# A nanobody against the OCT domain of Obg

The surface this nanobody covers on the OCT domain of GTPase Obg, from Dictyoglomus thermophilum, combines strands bearing lysines, a helical patch of hydrophobic side chains, and neighbouring loops.

Target sequence: IQETKEGRVETEEIPEVIREKDLWILKDKKTESLANKLDLYNPQAFSYFSNYIKRRGIIKLINRAKVKDGEKIKIGDYIFKYNA

Starting nanobody: EVQLVESGGGVVQPGRSLRLSCAASGFTISDNLMHWVRQAPGKGLEWIGNIVTPSGINYNPSLKSLVTISRDDSTNTLYLQMNSLRAEDTAIYYCARHRVPNLGRIDRGGDRLYWGKGTLVTVSS

Predicted complex (target, then binder):
Amino acid sequence: IQETKEGRVETEEIPEVIREKDLWILKDKKTESLANKLDLYNPQAFSYFSNYIKRRGIIKLINRAKVKDGEKIKIGDYIFKYNA
Amino acid sequence: EVQLVESGGGVVQPGRSLRLSCAASGFTISDNLMHWVRQAPGKGLEWIGNIVTPSGINYNPSLKSLVTISRDDSTNTLYLQMNSLRAEDTAIYYCARHRVPNLGRIDRGGDRLYWGKGTLVTVSS
Repeated sequence: IQETKEGRVETEEIPEVIREKDLWILKDKKTESLANKLDLYNPQAFSYFSNYIKRRGIIKLINRAKVKDGEKIKIGDYIFKYNA
Repeated sequence: EVQLVESGGGVVQPGRSLRLSCAASGFTISDNLMHWVRQAPGKGLEWIGNIVTPSGINYNPSLKSLVTISRDDSTNTLYLQMNSLRAEDTAIYYCARHRVPNLGRIDRGGDRLYWGKGTLVTVSS
């Protein structure tokens, strides 16, 4: 939790995966911002990002949302597919 | 063997419309991120847009009102519809394939962009 100068407590974002037509969208500002800062077509950057989303619980969230094999997920400016 | 073959180019008058096709073989276009890119004479590459799903289409903002990307999964073919063509739209038009990275597995990334040979569109009165 990050407090502001006025003493107001900022609410921590709760990641969610939503369906919009034929595309899944991850809503999580921290993960979206990280994706947009990286070149995820670079193997080292992709490995770093993959570990980050696993540790943040994003993979578990995707599984709970019942994303099917081969469906597409948008994270920030990037599109991925998911196969368990 | 992966192949991308663009067609539909040619000489067209300003103000007319033109539809380009990109026939894909050796892979399934619905499993990939497909792009249209053009290169005008003496200029760099200009990204037109891409498609990954029927509702997942993105366009270069400067071209959005002039172009429509679609695909036909049953024929494994990508399309580019261009309207109100101008002399500045004269270019070689390429389709390109970019592998979609997989979050559930170890993945090399999608860094191998495969290009078609291109089709020339000349807009001339």

All structures and outcomes here are computed predictions, untested by experiment. Numbering is sequential along each chain, with no antibody scheme. Each variant changes the baseline, the best binder so far, and its changes carry forward only if it ranks higher.

## CDR2 beside the target's Asp22

What does G56N do in CDR2, where glycine only grazes the target's Asp22?

Result: The predicted effect is positive, and this becomes the baseline. Asn56 rests against target Leu23, so the added side chain probably supplies useful packing, although nearby contacts also shift.

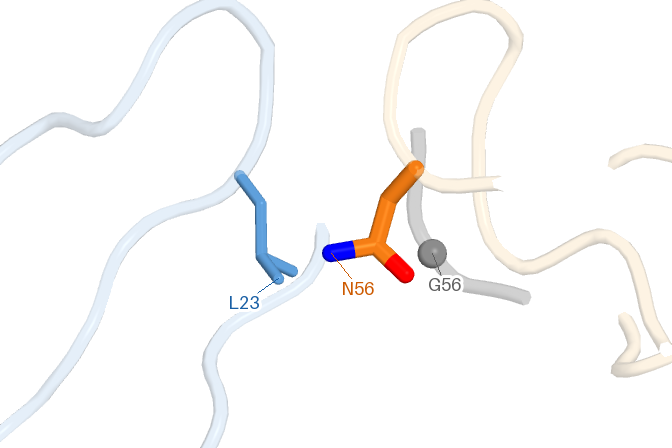
G56N beside target Leu23, with the old side chain gray, the new one orange and the target's residues blue. In every panel, a dashed line is a polar contact in that particular model; the text follows the consensus of the predictions, so the two can differ.

What about T53N, P54H and S55Y? Binder Thr53 and Ser55 hydrogen-bond to target Asp22, which Pro54 brushes, and Ser55 also meets target Lys21.

Result: The ranking is about the same. Asn53 bonds to the Asp22 backbone, Tyr55 lies against Lys21 and Asp22, and His54 finds no steady partner. The new contacts may offset the lost bonds.

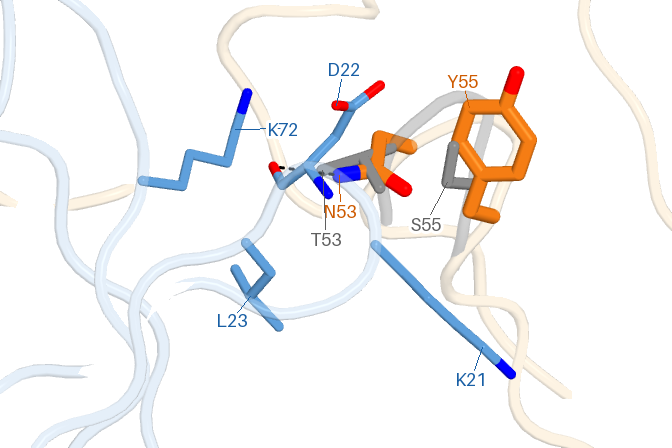
T53N and S55Y with target Lys21, Asp22, Leu23 and Lys72.

## CDR3 across the aromatic patch and strand

How do P101D, L103V and D107L fare? Binder Pro101 contacts target Tyr41, Phe46 and Phe80, Leu103 contacts target Ile53 and Phe80, and both pair with the backbone of target Lys81. Binder Asp107 leans on Phe46.

Result: The variant ranks far lower, with no reliable placement on the target. Putting a charge among aromatic rings while shortening a hydrophobic side chain is a plausible cause.

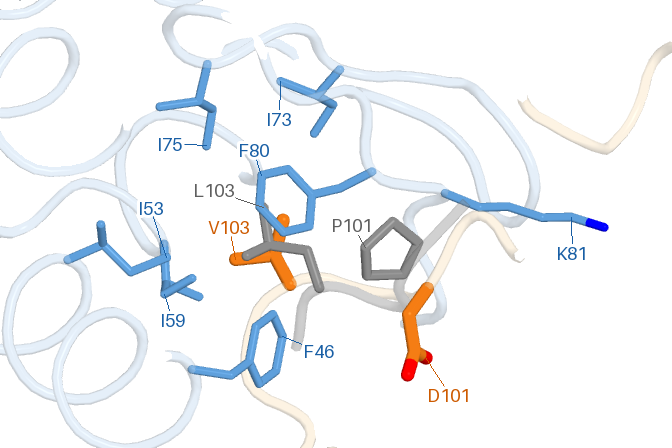
L103V and P101D with target Phe46, Ile53, Phe80 and Lys81.

What follows from N56S, V100L and D111S? Binder Asn56 touches target Leu23, Val100 lies along target Ile79, Phe80 and Lys81, and Asp111 has no steady contact.

Result: The modelled interaction gets stronger, and all three changes stay. Ser56 gives up Leu23, but Leu100 reaches target Lys72, Ser111 makes a backbone bond with target Tyr41, and binder Asp31 forms a salt bridge to Lys72. Together these gains seem to outweigh the lost packing.

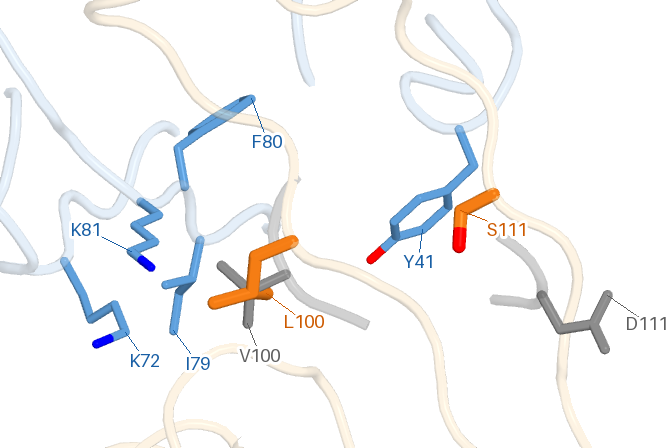
V100L and D111S with target Tyr41, Lys72, Ile79, Phe80 and Lys81.

Where do H98R, D107E and R108P lead? Binder His98 sits against target Tyr41 and Asp107 against target Phe46, while Arg108 skims target Pro43.

Result: This variant is superior by the score and becomes the baseline. Arg98 keeps Tyr41, Glu107 draws back from Phe46, and Pro108 covers Pro43 and Phe46. Proline's nonpolar ring may suit this helical patch, though its effect is not isolated. The backbone bonds to Tyr41 disappear.

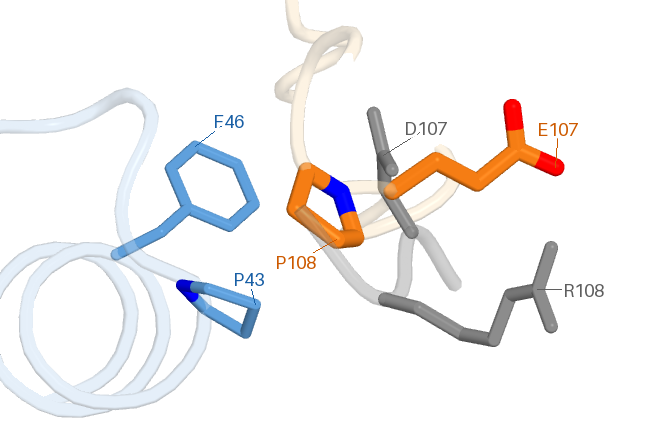
R108P and D107E with target Pro43 and Phe46, the old binder laid onto the new pose.

What happens with T53S, P101L and N102S? Binder Thr53 bonds to target Asp22, Pro101 occupies the aromatic patch, and Asn102 touches target Lys81 and Tyr82 while bonding to the backbone and side chain of target Asn83.

Result: The predicted effect is strongly negative. Ser53 keeps its bond but loses packing, Ser102 retains only the side-chain bond to Asn83, and Leu101 adds target Leu40 and Tyr78. The extra contact may not repay the loss of proline's rigidity or asparagine's reach.

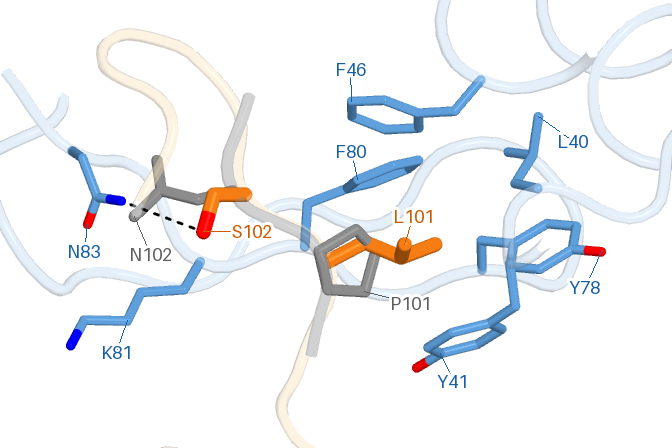
P101L and N102S with target Leu40, Tyr41, Phe46, Tyr78 and Asn83.

How about L33F, L100D and N102Q? Binder Leu33 hardly reaches target Tyr41, Leu100 rests on target Lys72, and Asn102 bonds to target Asn83.

Result: The combination is expected to hurt greatly, and no dependable complex emerges. Lost nonpolar packing at 100 or an overlong amide at 102 could contribute.

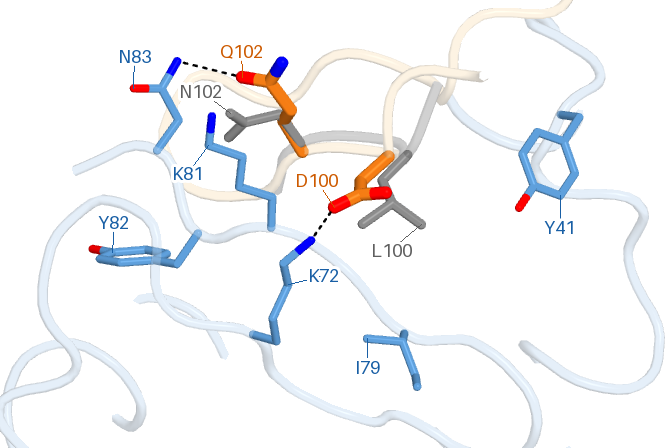
N102Q and L100D with target Lys72, Lys81, Tyr82 and Asn83.

## CDR1, CDR2 and the helical patch

What do S30Y, D31F and R99D bring? The backbone of binder Ser30 bonds to target Lys72, Asp31 forms salt bridges with target Lys72 and Lys81, and Arg99 grazes target Tyr41.

Result: The variant ranks slightly lower. Tyr30 adds a bond to target Gly70, Phe31 contacts target Gly70, Lys81 and Asn83, and Asp99 stays peripheral. These contacts may nearly compensate for the missing salt bridges.

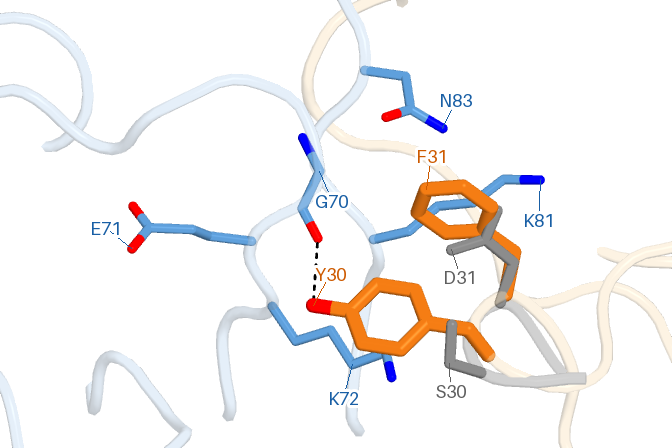
D31F and S30Y with target Gly70, Lys72, Lys81 and Asn83.

How does the interface respond to T53I, P54Y and E107F? Binder Thr53 bonds to target Asp22 and touches target Lys72, while Pro54 and Glu107 only brush target Asp22 and Phe46, respectively.

Result: The modelled interaction gets much weaker. Binder Ile53 meets target Ile79, Tyr54 meets target Leu23, and Phe107 spreads over target Phe46, Ser50 and Ile59. Position 53's hydrogen bond and the salt bridge to target Lys81 vanish, suggesting that hydrophobic bulk substitutes poorly for polar contacts here.

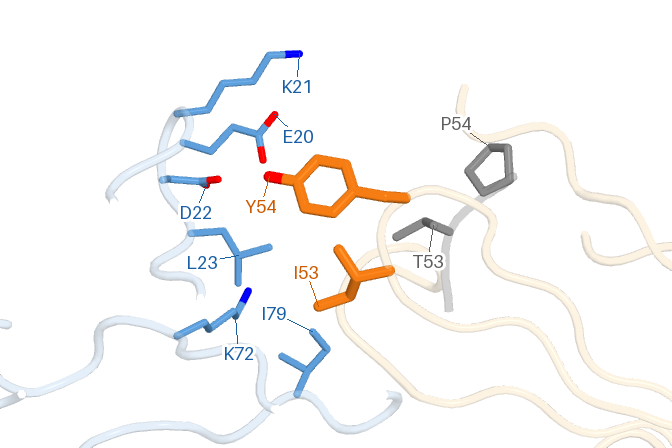
T53I and P54Y with target Asp22, Leu23, Lys72 and Ile79, the old binder laid onto the new pose.

What comes of S30E, P101F and P108F? Binder Ser30 bonds to target Lys72, Pro101 sits among the target's aromatic rings, and Pro108 covers target Pro43 and Phe46.

Result: The variant is inferior by the score. Glu30 loses the bond, while both phenylalanines touch more of the target. The prolines may shape the loop in a way that larger rings cannot.

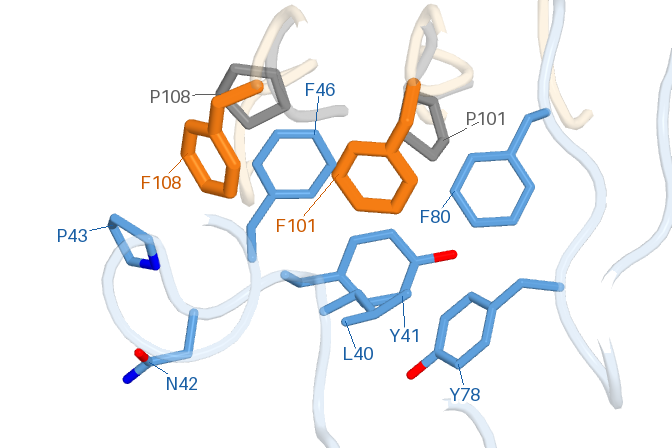
P101F and P108F with target Tyr41, Pro43, Phe46, Tyr78 and Phe80.

What does R98Q do alone, where arginine lies against target Tyr41?

Result: The predicted effect is negative. Gln98 still touches Tyr41, but binder Asp31 loses its salt bridge to target Lys81. Arginine's positive charge may favor the aromatic ring, although the contacts do not establish this.

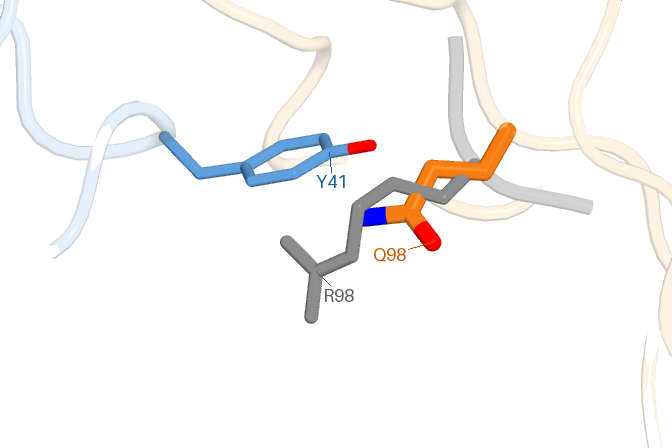
R98Q beside target Tyr41.

## Around the target's C-terminus and the interface rim

How do T53F, S55K and N102P compare with the baseline? Binder Thr53 and Ser55 bond to target Asp22, and Asn102 to target Asn83.

Result: The variant ranks much lower. All those bonds go: Phe53 rests on target Asp22 and Leu23, Lys55 approaches target Lys21, and Pro102 meets target Phe46. Repulsion between the lysines probably compounds the loss.

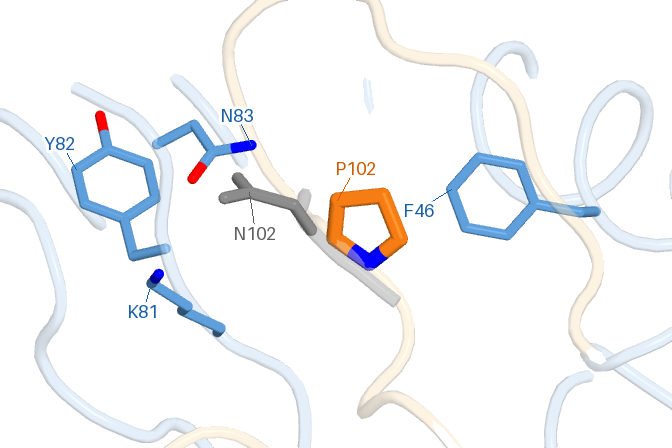
N102P with target Phe46, Lys81, Tyr82 and Asn83.

And S55D, R98S and N102Y, which replace the binder's partners for target Asp22, Tyr41 and Asn83, respectively?

Result: This variant is far inferior by the score and cannot be placed with confidence. An acid beside Asp22, the missing arginine and crowding at 102 are all possible causes.

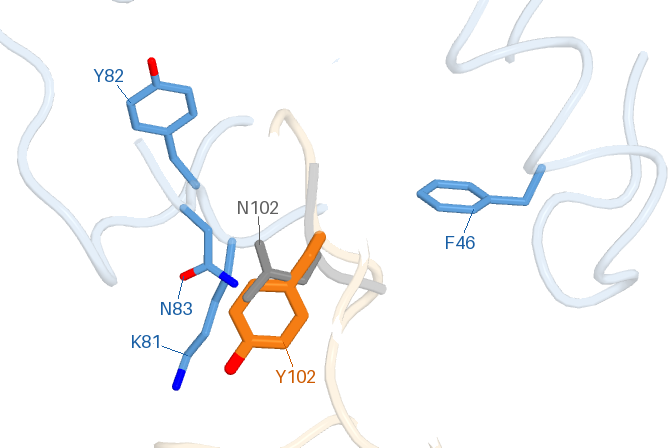
N102Y with target Phe46, Lys81, Tyr82 and Asn83.

What is the effect of R99L, N102T and I106D? Binder Asn102 bonds to target Asn83, while Arg99 skims target Tyr41 and Ile106 skims target Phe46 and Ser50.

Result: The modelled interaction gets weaker. Thr102 touches Asn83 without bonding, Leu99 has no steady partner, and Asp106 just reaches Asn83. The lost hydrogen bonds are a likely contributor.

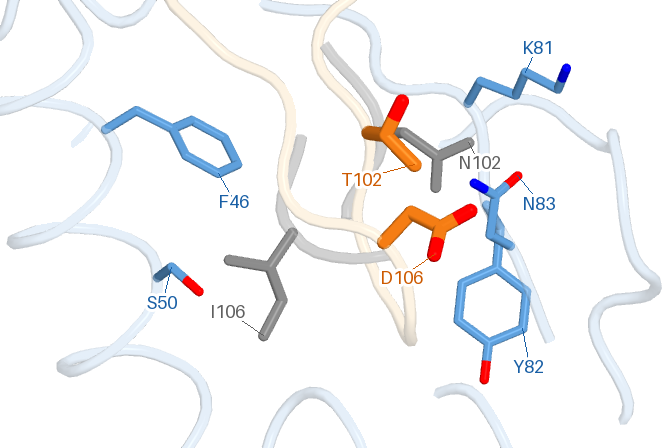
N102T and I106D with target Phe46, Ser50, Tyr82 and Asn83.

What about P54R, G104R and I106G? The old residues make only glancing contact: Pro54 with target Asp22, Gly104 with target Tyr82 and Asn83, and Ile106 with target Phe46 and Ser50.

Result: The predicted effect is roughly neutral. The Arg54 backbone bonds to Asp22, Arg104 forms a salt bridge with target Asp69, and Gly106 stays marginal. Binder Asp31 loses its bridge to target Lys81, perhaps cancelling the gains.

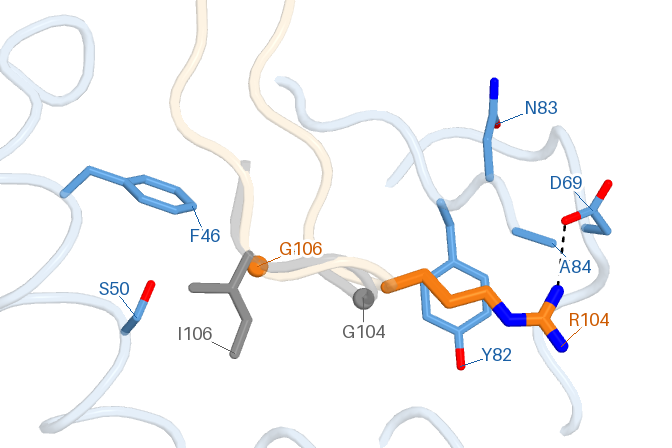
G104R and I106G with target Phe46, Asp69, Tyr82 and Asn83.

What does R112E do at a binder position with no steady target contact?

Result: The ranking is essentially unchanged. Glu112 also has no partner, which probably explains why reversing the charge matters so little.

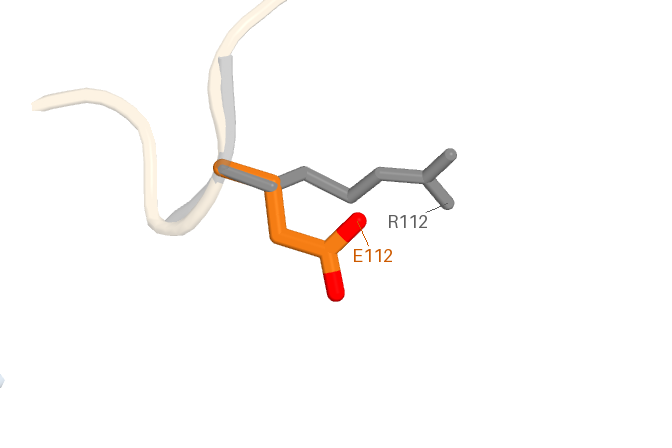
R112E, with no target residue close enough to draw.

## The whole interface

The best design carries G56S, H98R, V100L, D107E, R108P and D111S, and it ranks far above the start.

Final sequence: EVQLVESGGGVVQPGRSLRLSCAASGFTISDNLMHWVRQAPGKGLEWIGNIVTPSSINYNPSLKSLVTISRDDSTNTLYLQMNSLRAEDTAIYYCARRRLPNLGRIEPGGSRLYWGKGTLVTVSS

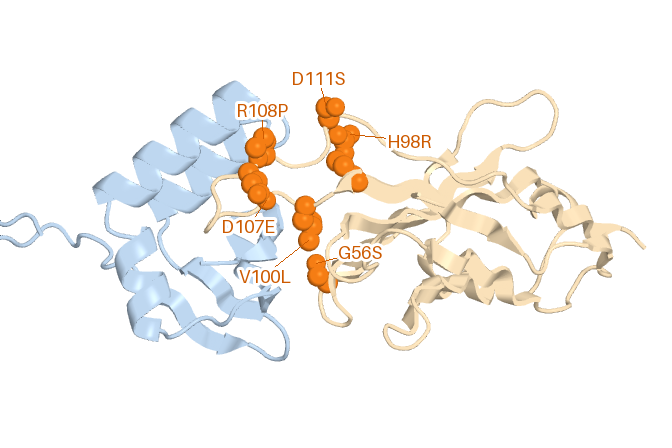
The final complex, target pale blue and binder pale orange, with side chains that differ from the start as orange spheres.

The predictions favor a CDR3 that pairs its backbone with target Lys81 and Asn83 and covers the hydrophobic patch around target Phe46 with Pro101, Leu103 and Pro108. They prefer arginine to glutamine at binder position 98, and appear to favor asparagine's short amide at 102. Every variant replacing Pro101 or Asn102 ranks lower, though always alongside other changes.

Around that core, the favored binder offers acidic Asp31 to the target's lysines, nonpolar Leu100 to target Lys72, and a small hydrogen-bonding side chain at 53 to target Asp22. The combinations to avoid put acids at binder positions 100 or 101, charges at 55, or hydrophobic bulk in place of Thr53, Pro101 or Pro108, even when that bulk touches more of the target.